# Fitting a minibinder to the helices of HlyU

A phenylalanine sits near the very end of HlyU, a transcriptional activator from Alphaproteobacteria, offering its aromatic ring at one edge of a largely helical binding site. Our 63-residue minibinder covers that site with two helices and the loop between them.

Target: MAILHVTFKDYKFKNMNVRDLIPASGRAADLLRSLSHPQRLLVLCALGDEERSVAELRELLDIDQVPMSQQLMRLRADGLVEARREGTTVYYRITRPEVLTVIEALHSAFCPS

Starting binder: SPNSSGLSTEERIEIIVKASLKALAESGLMSPGEDPEDAYEDNKDAAEELVDVAEPIEEAANQ

The predicted pose of the binder on its target:
Amino acid sequence: MAILHVTFKDYKFKNMNVRDLIPASGRAADLLRSLSHPQRLLVLCALGDEERSVAELRELLDIDQVPMSQQLMRLRADGLVEARREGTTVYYRITRPEVLTVIEALHSAFCPS
Amino acid sequence: SPNSSGLSTEERIEIIVKASLKALAESGLMSPGEDPEDAYEDNKDAAEELVDVAEPIEEAANQ
């Protein structure tokens, strides 16, 4: 899918300016603050646009089982991730495109190559 | 090597502000009736908070 390569400039901004987006600022601030928690952000960054098991997340992040399960339960309760069972393994992925957009922007801001 | 791109904190904040506005505009989630200058400044503050949380995480990941 080529939709991830669409920028504000290439897709929307031919016919609109940034000022028309400013009314979204309050909801954007709410979104950013919902992600500004160290363990929550760490899990979301480890997922990115991928699907990962609990075991993979624990190994990648070196997080103990109880805090990992607590964060995954909170993320799922908030609708930020969803779980898929395959046999005895549970996999997680980010479900909201606006969250994924912010996570991708963080990777660009810290690792722009 | 932990060499980053050399982006300043201000550049990182701008990237996050633009991404959050893009994401919400694409979702159709607007909040008409807010004072736009105050809301935009609050969005910049929220982006700075996120960058501050992310900095130690990215430094640890580069070890």
């Amino acid at each position: 899918m080529a939709i991830l390569h669409v920028t504000f400039k290439d897709y929307k901004f031919k016919n609109m300016n940034v000022r028309d987006l400013i009314p979204a600022s309050g909801r954007a601030a709410d979104l950013l603050r919902s992600l500004s928690h160290p363990q929550r952000l760490l899990v979301l960054c480890a997922l990115g646009d991928e699907e990962r098991s609990v075991a993979e997340l624990r190994e990648l992040l070196d997080i103990d089982q109880v805090p990992m399960s607590q964060q995954l339960m909170r993320l799922r309760a908030d609708g930020l991730v969803e779980a898929r069972r395959e046999g005895t393994t549970v996999y997680y992925r980010i479900t909201r495109p606006e969250v994924l957009t912010v996570i991708e922007a963080l990777h660009s801001a810290f690792c722009p190559s | 090597s932990p060499n980053s791109s050399g982006l300043s904190t201000e550049e990182r904040i701008e990237i996050i502000v633009k991404a959050s506005l893009k994401a919400l505009a694409e979702s159709g989630l607007m909040s008409p009736g807010e004072d736009p200058e105050d809301a935009y400044e609050d969005n910049k503050d929220a982006a700075e908070e996120l960058v501050d949380v992310a900095e130690p995480i990215e430094e640890a990941a580069n070890q």

All structures and binding effects here are computed, not measured. A script chooses the mutations, and each mutant is compared with the incumbent, the best design so far.

## Helix 1 and the N-terminal tail

Per the prediction, p.Ile15Ser appears to compromise binding. In the binder's first helix, Ile15 rests against target Ala105 and Ala109, whereas serine only grazes Ala105. Binder Leu24 and Asn43 each lose a contact too. Alanines offer small nonpolar surfaces, which a short polar side chain probably covers poorly.

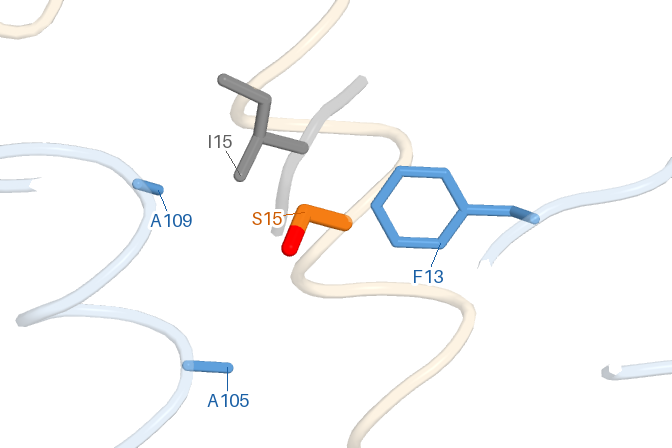
p.Ile15Ser near target Phe13, Ala105 and Ala109, with the old side chain gray, the new one orange and target residues blue. Only one of the repeated predictions is pictured each time, with dashes for its possible hydrogen bonds; the text follows the consensus of the predictions, so the two can differ.

The p.Ser4Pro variant is predicted to bind about as well as the incumbent. This tail serine only brushes target Phe110, and proline makes no lasting contact, so there seems to be little to lose.

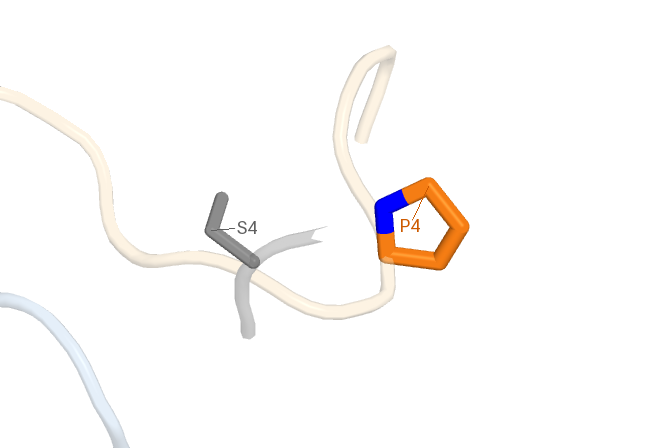
p.Ser4Pro, with the old binder laid onto the new pose and no target residue close enough to draw.

## Helix 2 and the connecting loop

Predicted consequence of p.Ala39Met with p.Val53Asn: greatly weakened binding. In helix 2, Ala39 lies at the fringe of target Ser25 and Gly26, while Val53 nestles against target Ser36, Pro38 and Leu41. The double mutant cannot be placed reliably. Methionine may crowd the first spot, or asparagine may be too polar for the second; this pairing cannot separate the two.

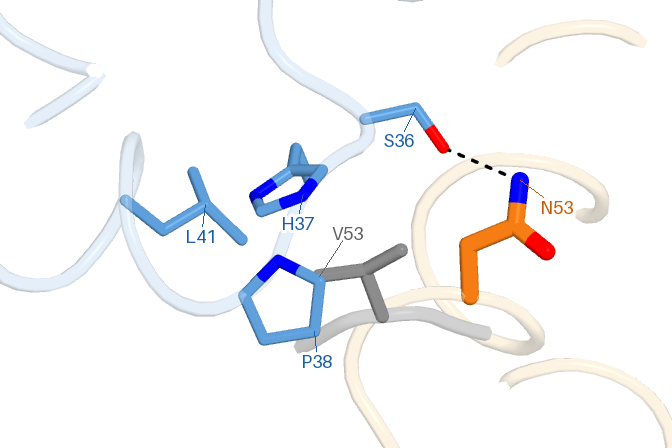
The p.Val53Asn mutation beside target Ser36, His37, Pro38 and Leu41.

From what the model says, p.Gly33Glu likely enhances binding. The loop glycine has no stable partner, but glutamate hydrogen-bonds to the backbone of target Gly26. That bond may help, as may replacing a very flexible residue. This mutant becomes the incumbent.

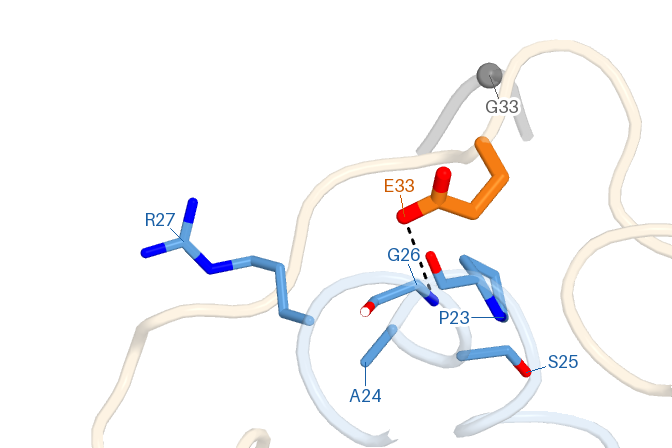
p.Gly33Glu beside the target stretch from Pro23 to Arg27.

In the modelling, p.Asp42Tyr appears to impair binding. Binder Asp42 forms a salt bridge with target Arg33, and tyrosine gives it up to lie against target Ser25, Gly26 and Ala29. Binder Leu50 and Val53 gain contacts while binder Leu21 loses one. The new packing apparently cannot replace the charge pair.

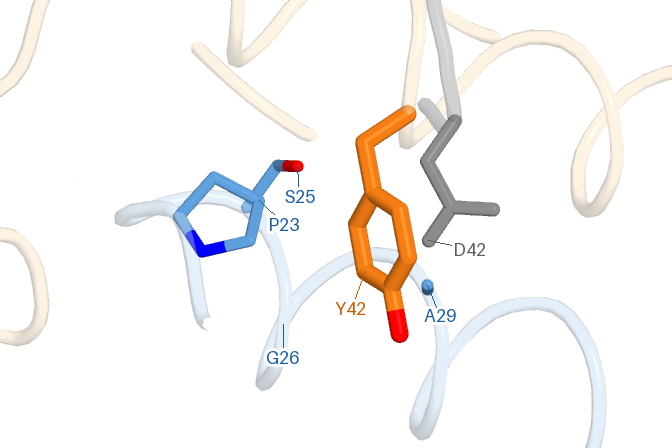
p.Asp42Tyr near target Pro23, Ser25, Gly26 and Ala29, with the old binder laid onto the new pose.

The p.Tyr40Arg variant is expected to bind far worse. Binder Tyr40 only skims target Val18, Ile22 and Ser25, yet with arginine no trustworthy complex emerges. Such light contacts hardly explain so large an effect, though a charge may be unwelcome beside these mostly nonpolar residues.

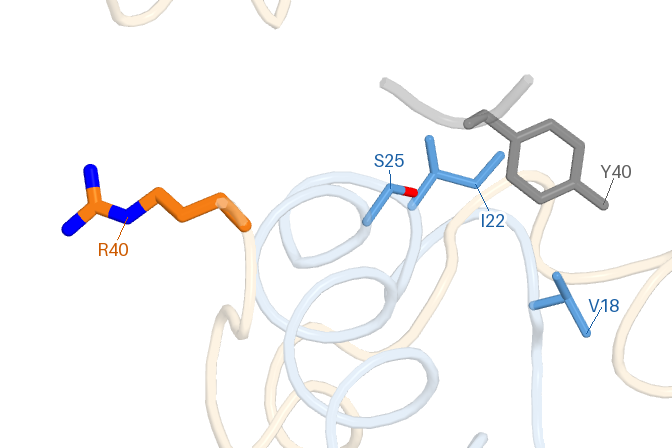
p.Tyr40Arg laid onto the earlier design's pose, near target Val18, Ile22 and Ser25.

Computed consequence of p.Ala46Leu: severely weakened binding. Binder Ala46 tucks its methyl group against target Ala29, Leu32 and Arg33, and the leucine mutant has no convincing bound arrangement. The helices probably approach too closely here to admit a larger side chain.

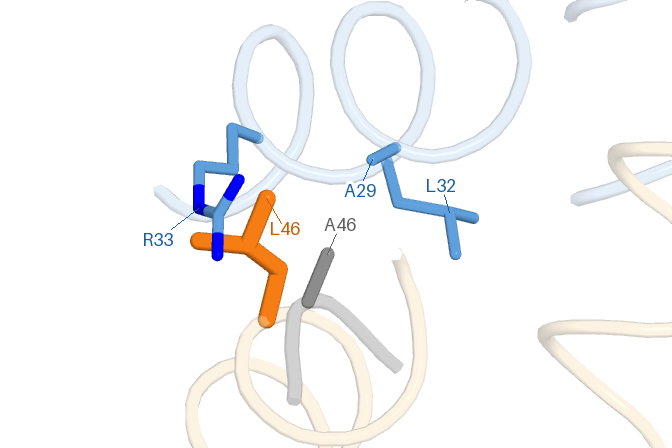
p.Ala46Leu laid onto the earlier design's pose, against target Ala29, Leu32 and Arg33.

According to the model, p.Met30Leu likely has little effect on binding. The loop methionine touches target Leu21, Pro23 and Ala24, and leucine keeps only the first of these. The binder's own Leu21 also sheds contacts. Some packing around this loop seems dispensable.

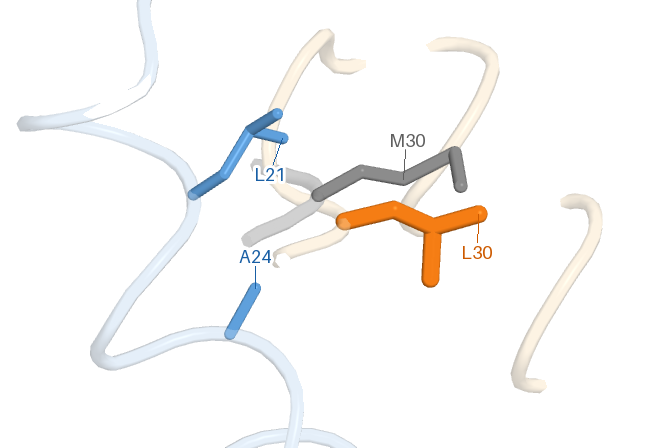
p.Met30Leu near target Leu21 and Ala24, with the old binder laid onto the new pose.

Per the calculation, p.Leu50Gly appears to compromise binding badly. Binder Leu50 reaches into a patch formed by target Leu35, Ser36, Leu41 and Leu106. With glycine, the model cannot settle on a binding mode. Removing the side chain presumably leaves a hydrophobic cavity, and glycine also tends to destabilize helices.

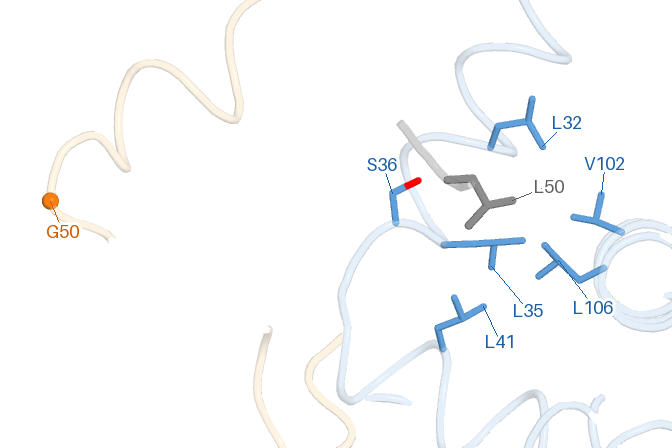
p.Leu50Gly laid onto the earlier design's pose, among target Leu32, Leu35, Ser36, Leu41, Val102 and Leu106.

The p.Glu33Ile variant is modelled to bind worse. Isoleucine trades the hydrogen bond to target Gly26 for packing against target Ile22 and Pro23, while binder Asn43 loses touch with target Ala28. A branched, greasy residue may suit this loop poorly.

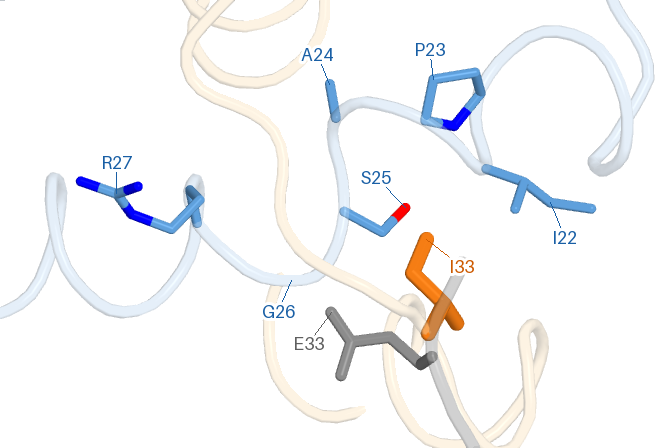
p.Glu33Ile beside the target stretch from Ile22 to Arg27.

## The face around target Leu32

Expected consequence of p.Asn43Leu: strengthened binding. Binder Asn43 touches target Ser25 and Ala28 and hydrogen-bonds to the backbone of target Ala29. Leucine forfeits that bond but packs against all three, plus target Leu32. Binder Ala25, Leu50 and Ala54 gain contacts as well. This largely nonpolar face seems to prefer hydrophobic cover, and the mutant takes over as incumbent.

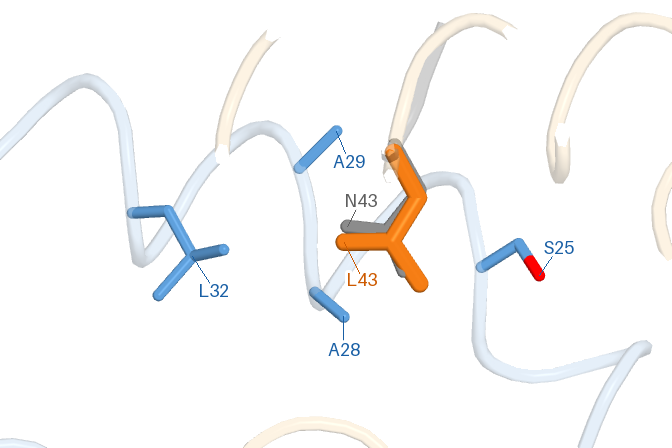
p.Asn43Leu against target Ser25, Ala28, Ala29 and Leu32.

Going by the model, p.Ala47Asp likely diminishes binding sharply. Binder Ala47 is only just in reach of target Leu32, and the aspartate mutant yields no dependable complex. A plausible cause is a carboxylate forced into greasy surroundings, away from water and without a counter-charge.

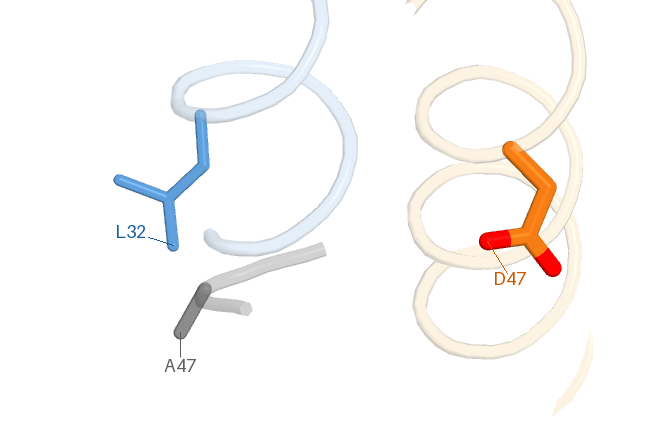
p.Ala47Asp laid onto the earlier design's pose, next to target Leu32.

## The loop and its neighbours

Per the prediction, p.Tyr40Leu appears to be neutral. In this incumbent, Tyr40 leans on target Ile22. Leucine keeps that contact and adds target Leu4 and Phe8, while binder Ser5 and Lys18 each lose one. Taken with the arginine result, this suggests the position needs nonpolar character more than a ring.

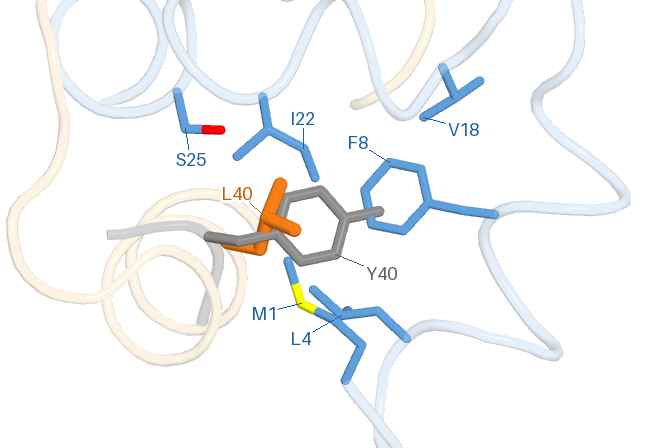
p.Tyr40Leu among target Met1, Leu4, Phe8, Val18, Ile22 and Ser25.

The p.Glu33His variant is computed to bind about as well. Histidine drops the hydrogen bond to target Gly26 without finding another partner, and binder Lys18 lets go of target Val18. So that bond alone is unlikely to explain glutamate's advantage over glycine and isoleucine. A polar side chain may be enough.

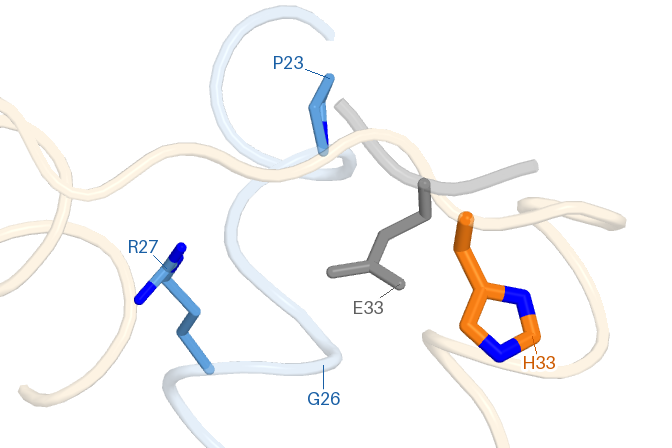
p.Glu33His near target Pro23, Gly26 and Arg27.

Modelled consequence of p.Ser31Asp with p.Asp38Ala: strengthened binding. Binder Ser31 makes only glancing contact with target Pro23, Ala24 and Arg27. Aspartate lies against Arg27, forms a salt bridge with it, and makes a backbone-to-backbone hydrogen bond with Pro23. Binder position 38 has no consistent target contact either way. The charge pair is an appealing explanation, but neither mutation is tested alone. Both pass into the new incumbent.

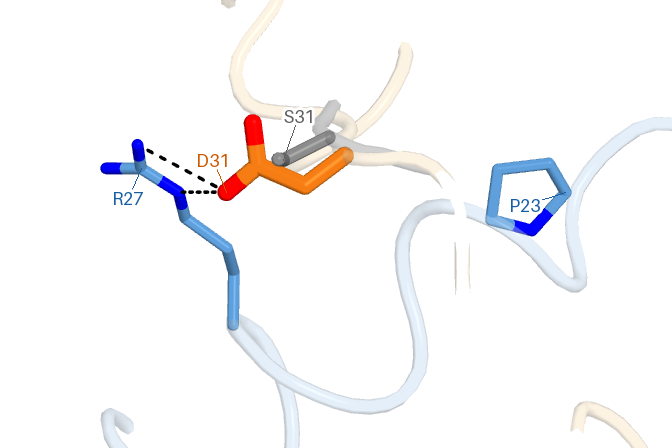
The p.Ser31Asp mutation with target Pro23 and Arg27.

## Helix 1 at target Ala24 and Ser25

From what the model says, p.Leu21Phe likely diminishes binding greatly. Binder Leu21 fits against target Leu21, Ala24 and Ser25, but phenylalanine retains only the target leucine, and the binder shifts. Binder Asp31 loses its salt bridge and backbone bond, and Glu33 loses its hydrogen bond. New contacts from binder Glu26 to target Thr101 and binder Ile57 to target Pro38 apparently do not compensate.

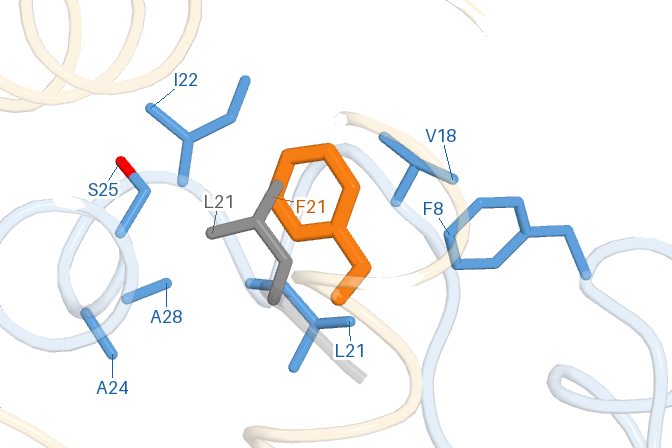
p.Leu21Phe among target Phe8, Val18, Leu21, Ile22, Ala24, Ser25 and Ala28.

In the modelling, p.Leu21Trp appears to compromise binding. Tryptophan holds none of leucine's contacts, the binder again moves, and the same loop bonds break, although binder Leu29 and Ile57 gain packing. Both rings seem too bulky here. The contacts do not explain why the larger one costs less.

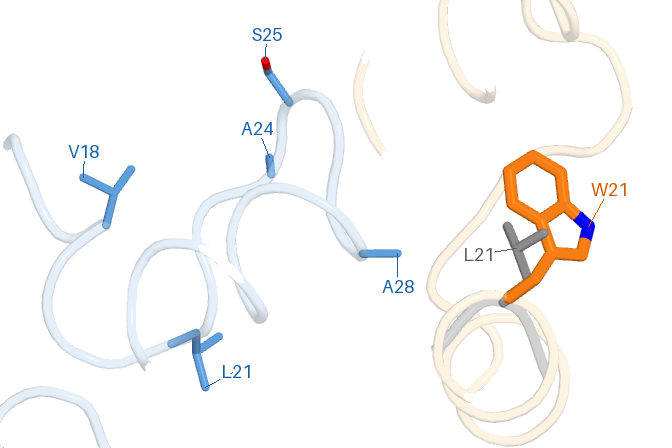
p.Leu21Trp among target Val18, Leu21, Ala24, Ser25 and Ala28.

## The tail and the loop

The p.Ser4Gly variant is predicted to bind about as well. Serine brushes target Phe110 and Pro112, and glycine brushes just Pro112. As with proline, this tail position seems to contribute little.

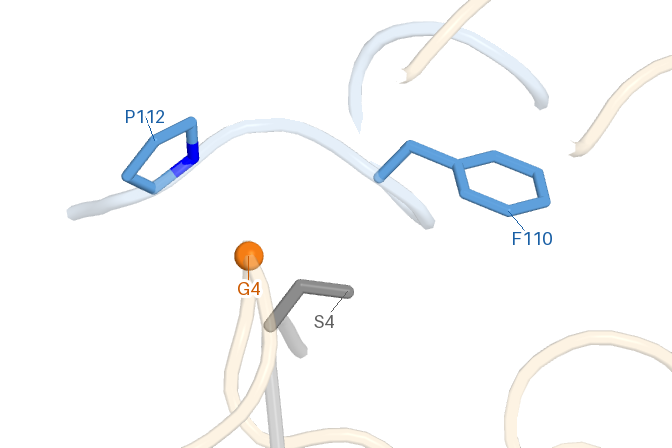
p.Ser4Gly near target Phe110 and Pro112.

Predicted consequence of p.Glu33His, now in the Asp31 and Ala38 background: preserved binding. Histidine again gives up the hydrogen bond to target Gly26 and finds no steady replacement, further suggesting that the bond is optional. The incumbent keeps its glutamate.

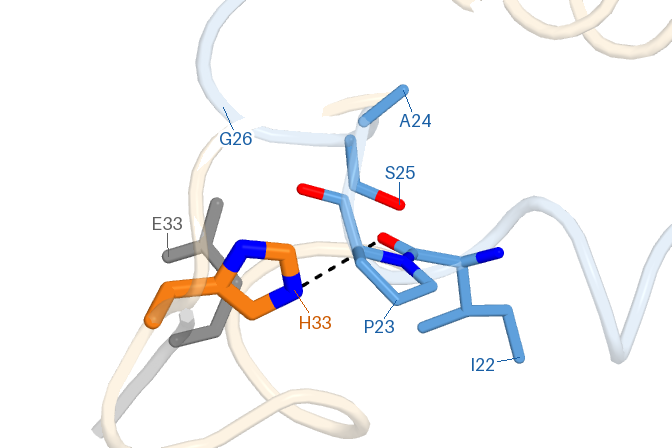
p.Glu33His beside the target stretch from Ile22 to Gly26.

## The whole interface

The best design carries p.Ser31Asp, p.Gly33Glu, p.Asp38Ala and p.Asn43Leu. It is predicted to bind far better than the starting binder, with a confidently modelled interface.

Best binder: SPNSSGLSTEERIEIIVKASLKALAESGLMDPEEDPEAAYEDLKDAAEELVDVAEPIEEAANQ

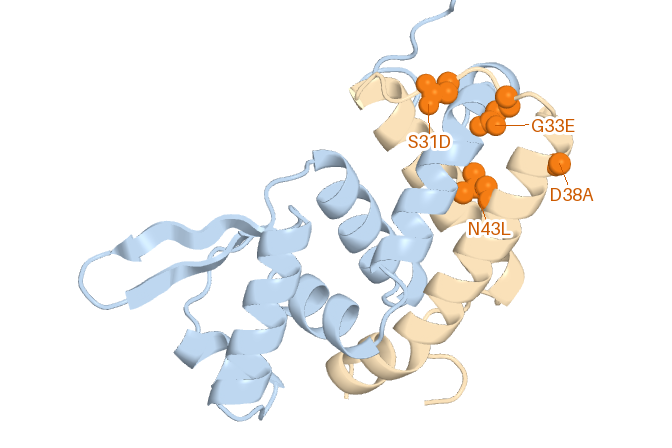
The final complex, with the target pale blue, the binder pale orange and side chains that differ from the start as orange spheres.

What does this target want? The predictions favor a hydrophobic center with carefully matched sizes. Binder Leu43 and Leu50 cover the face around target Leu32, Ile15 covers target Ala105 and Ala109, and binder Leu21 fits where aromatic rings do not. Small Ala46 and Ala47 let helix 2 lie close, while position 40 accepts tyrosine or leucine. Binder Val53 and Ile57 extend the packing to target Leu41, and binder Arg12 and Glu58 rest on target Phe110, though none of these four is tested alone.

Around that center, the predictions favor acids facing the target's arginines: binder Asp42 at Arg33 and, less certainly, binder Asp31 at Arg27. Binder position 33 does best with polar glutamate or histidine, while positions 4 and 30 tolerate the changes tried. They disfavor bulk at binder positions 21 and 46, arginine at 40, aspartate at 47, trading away the acid at 42, and stripping the hydrophobic side chain from 15 or 50.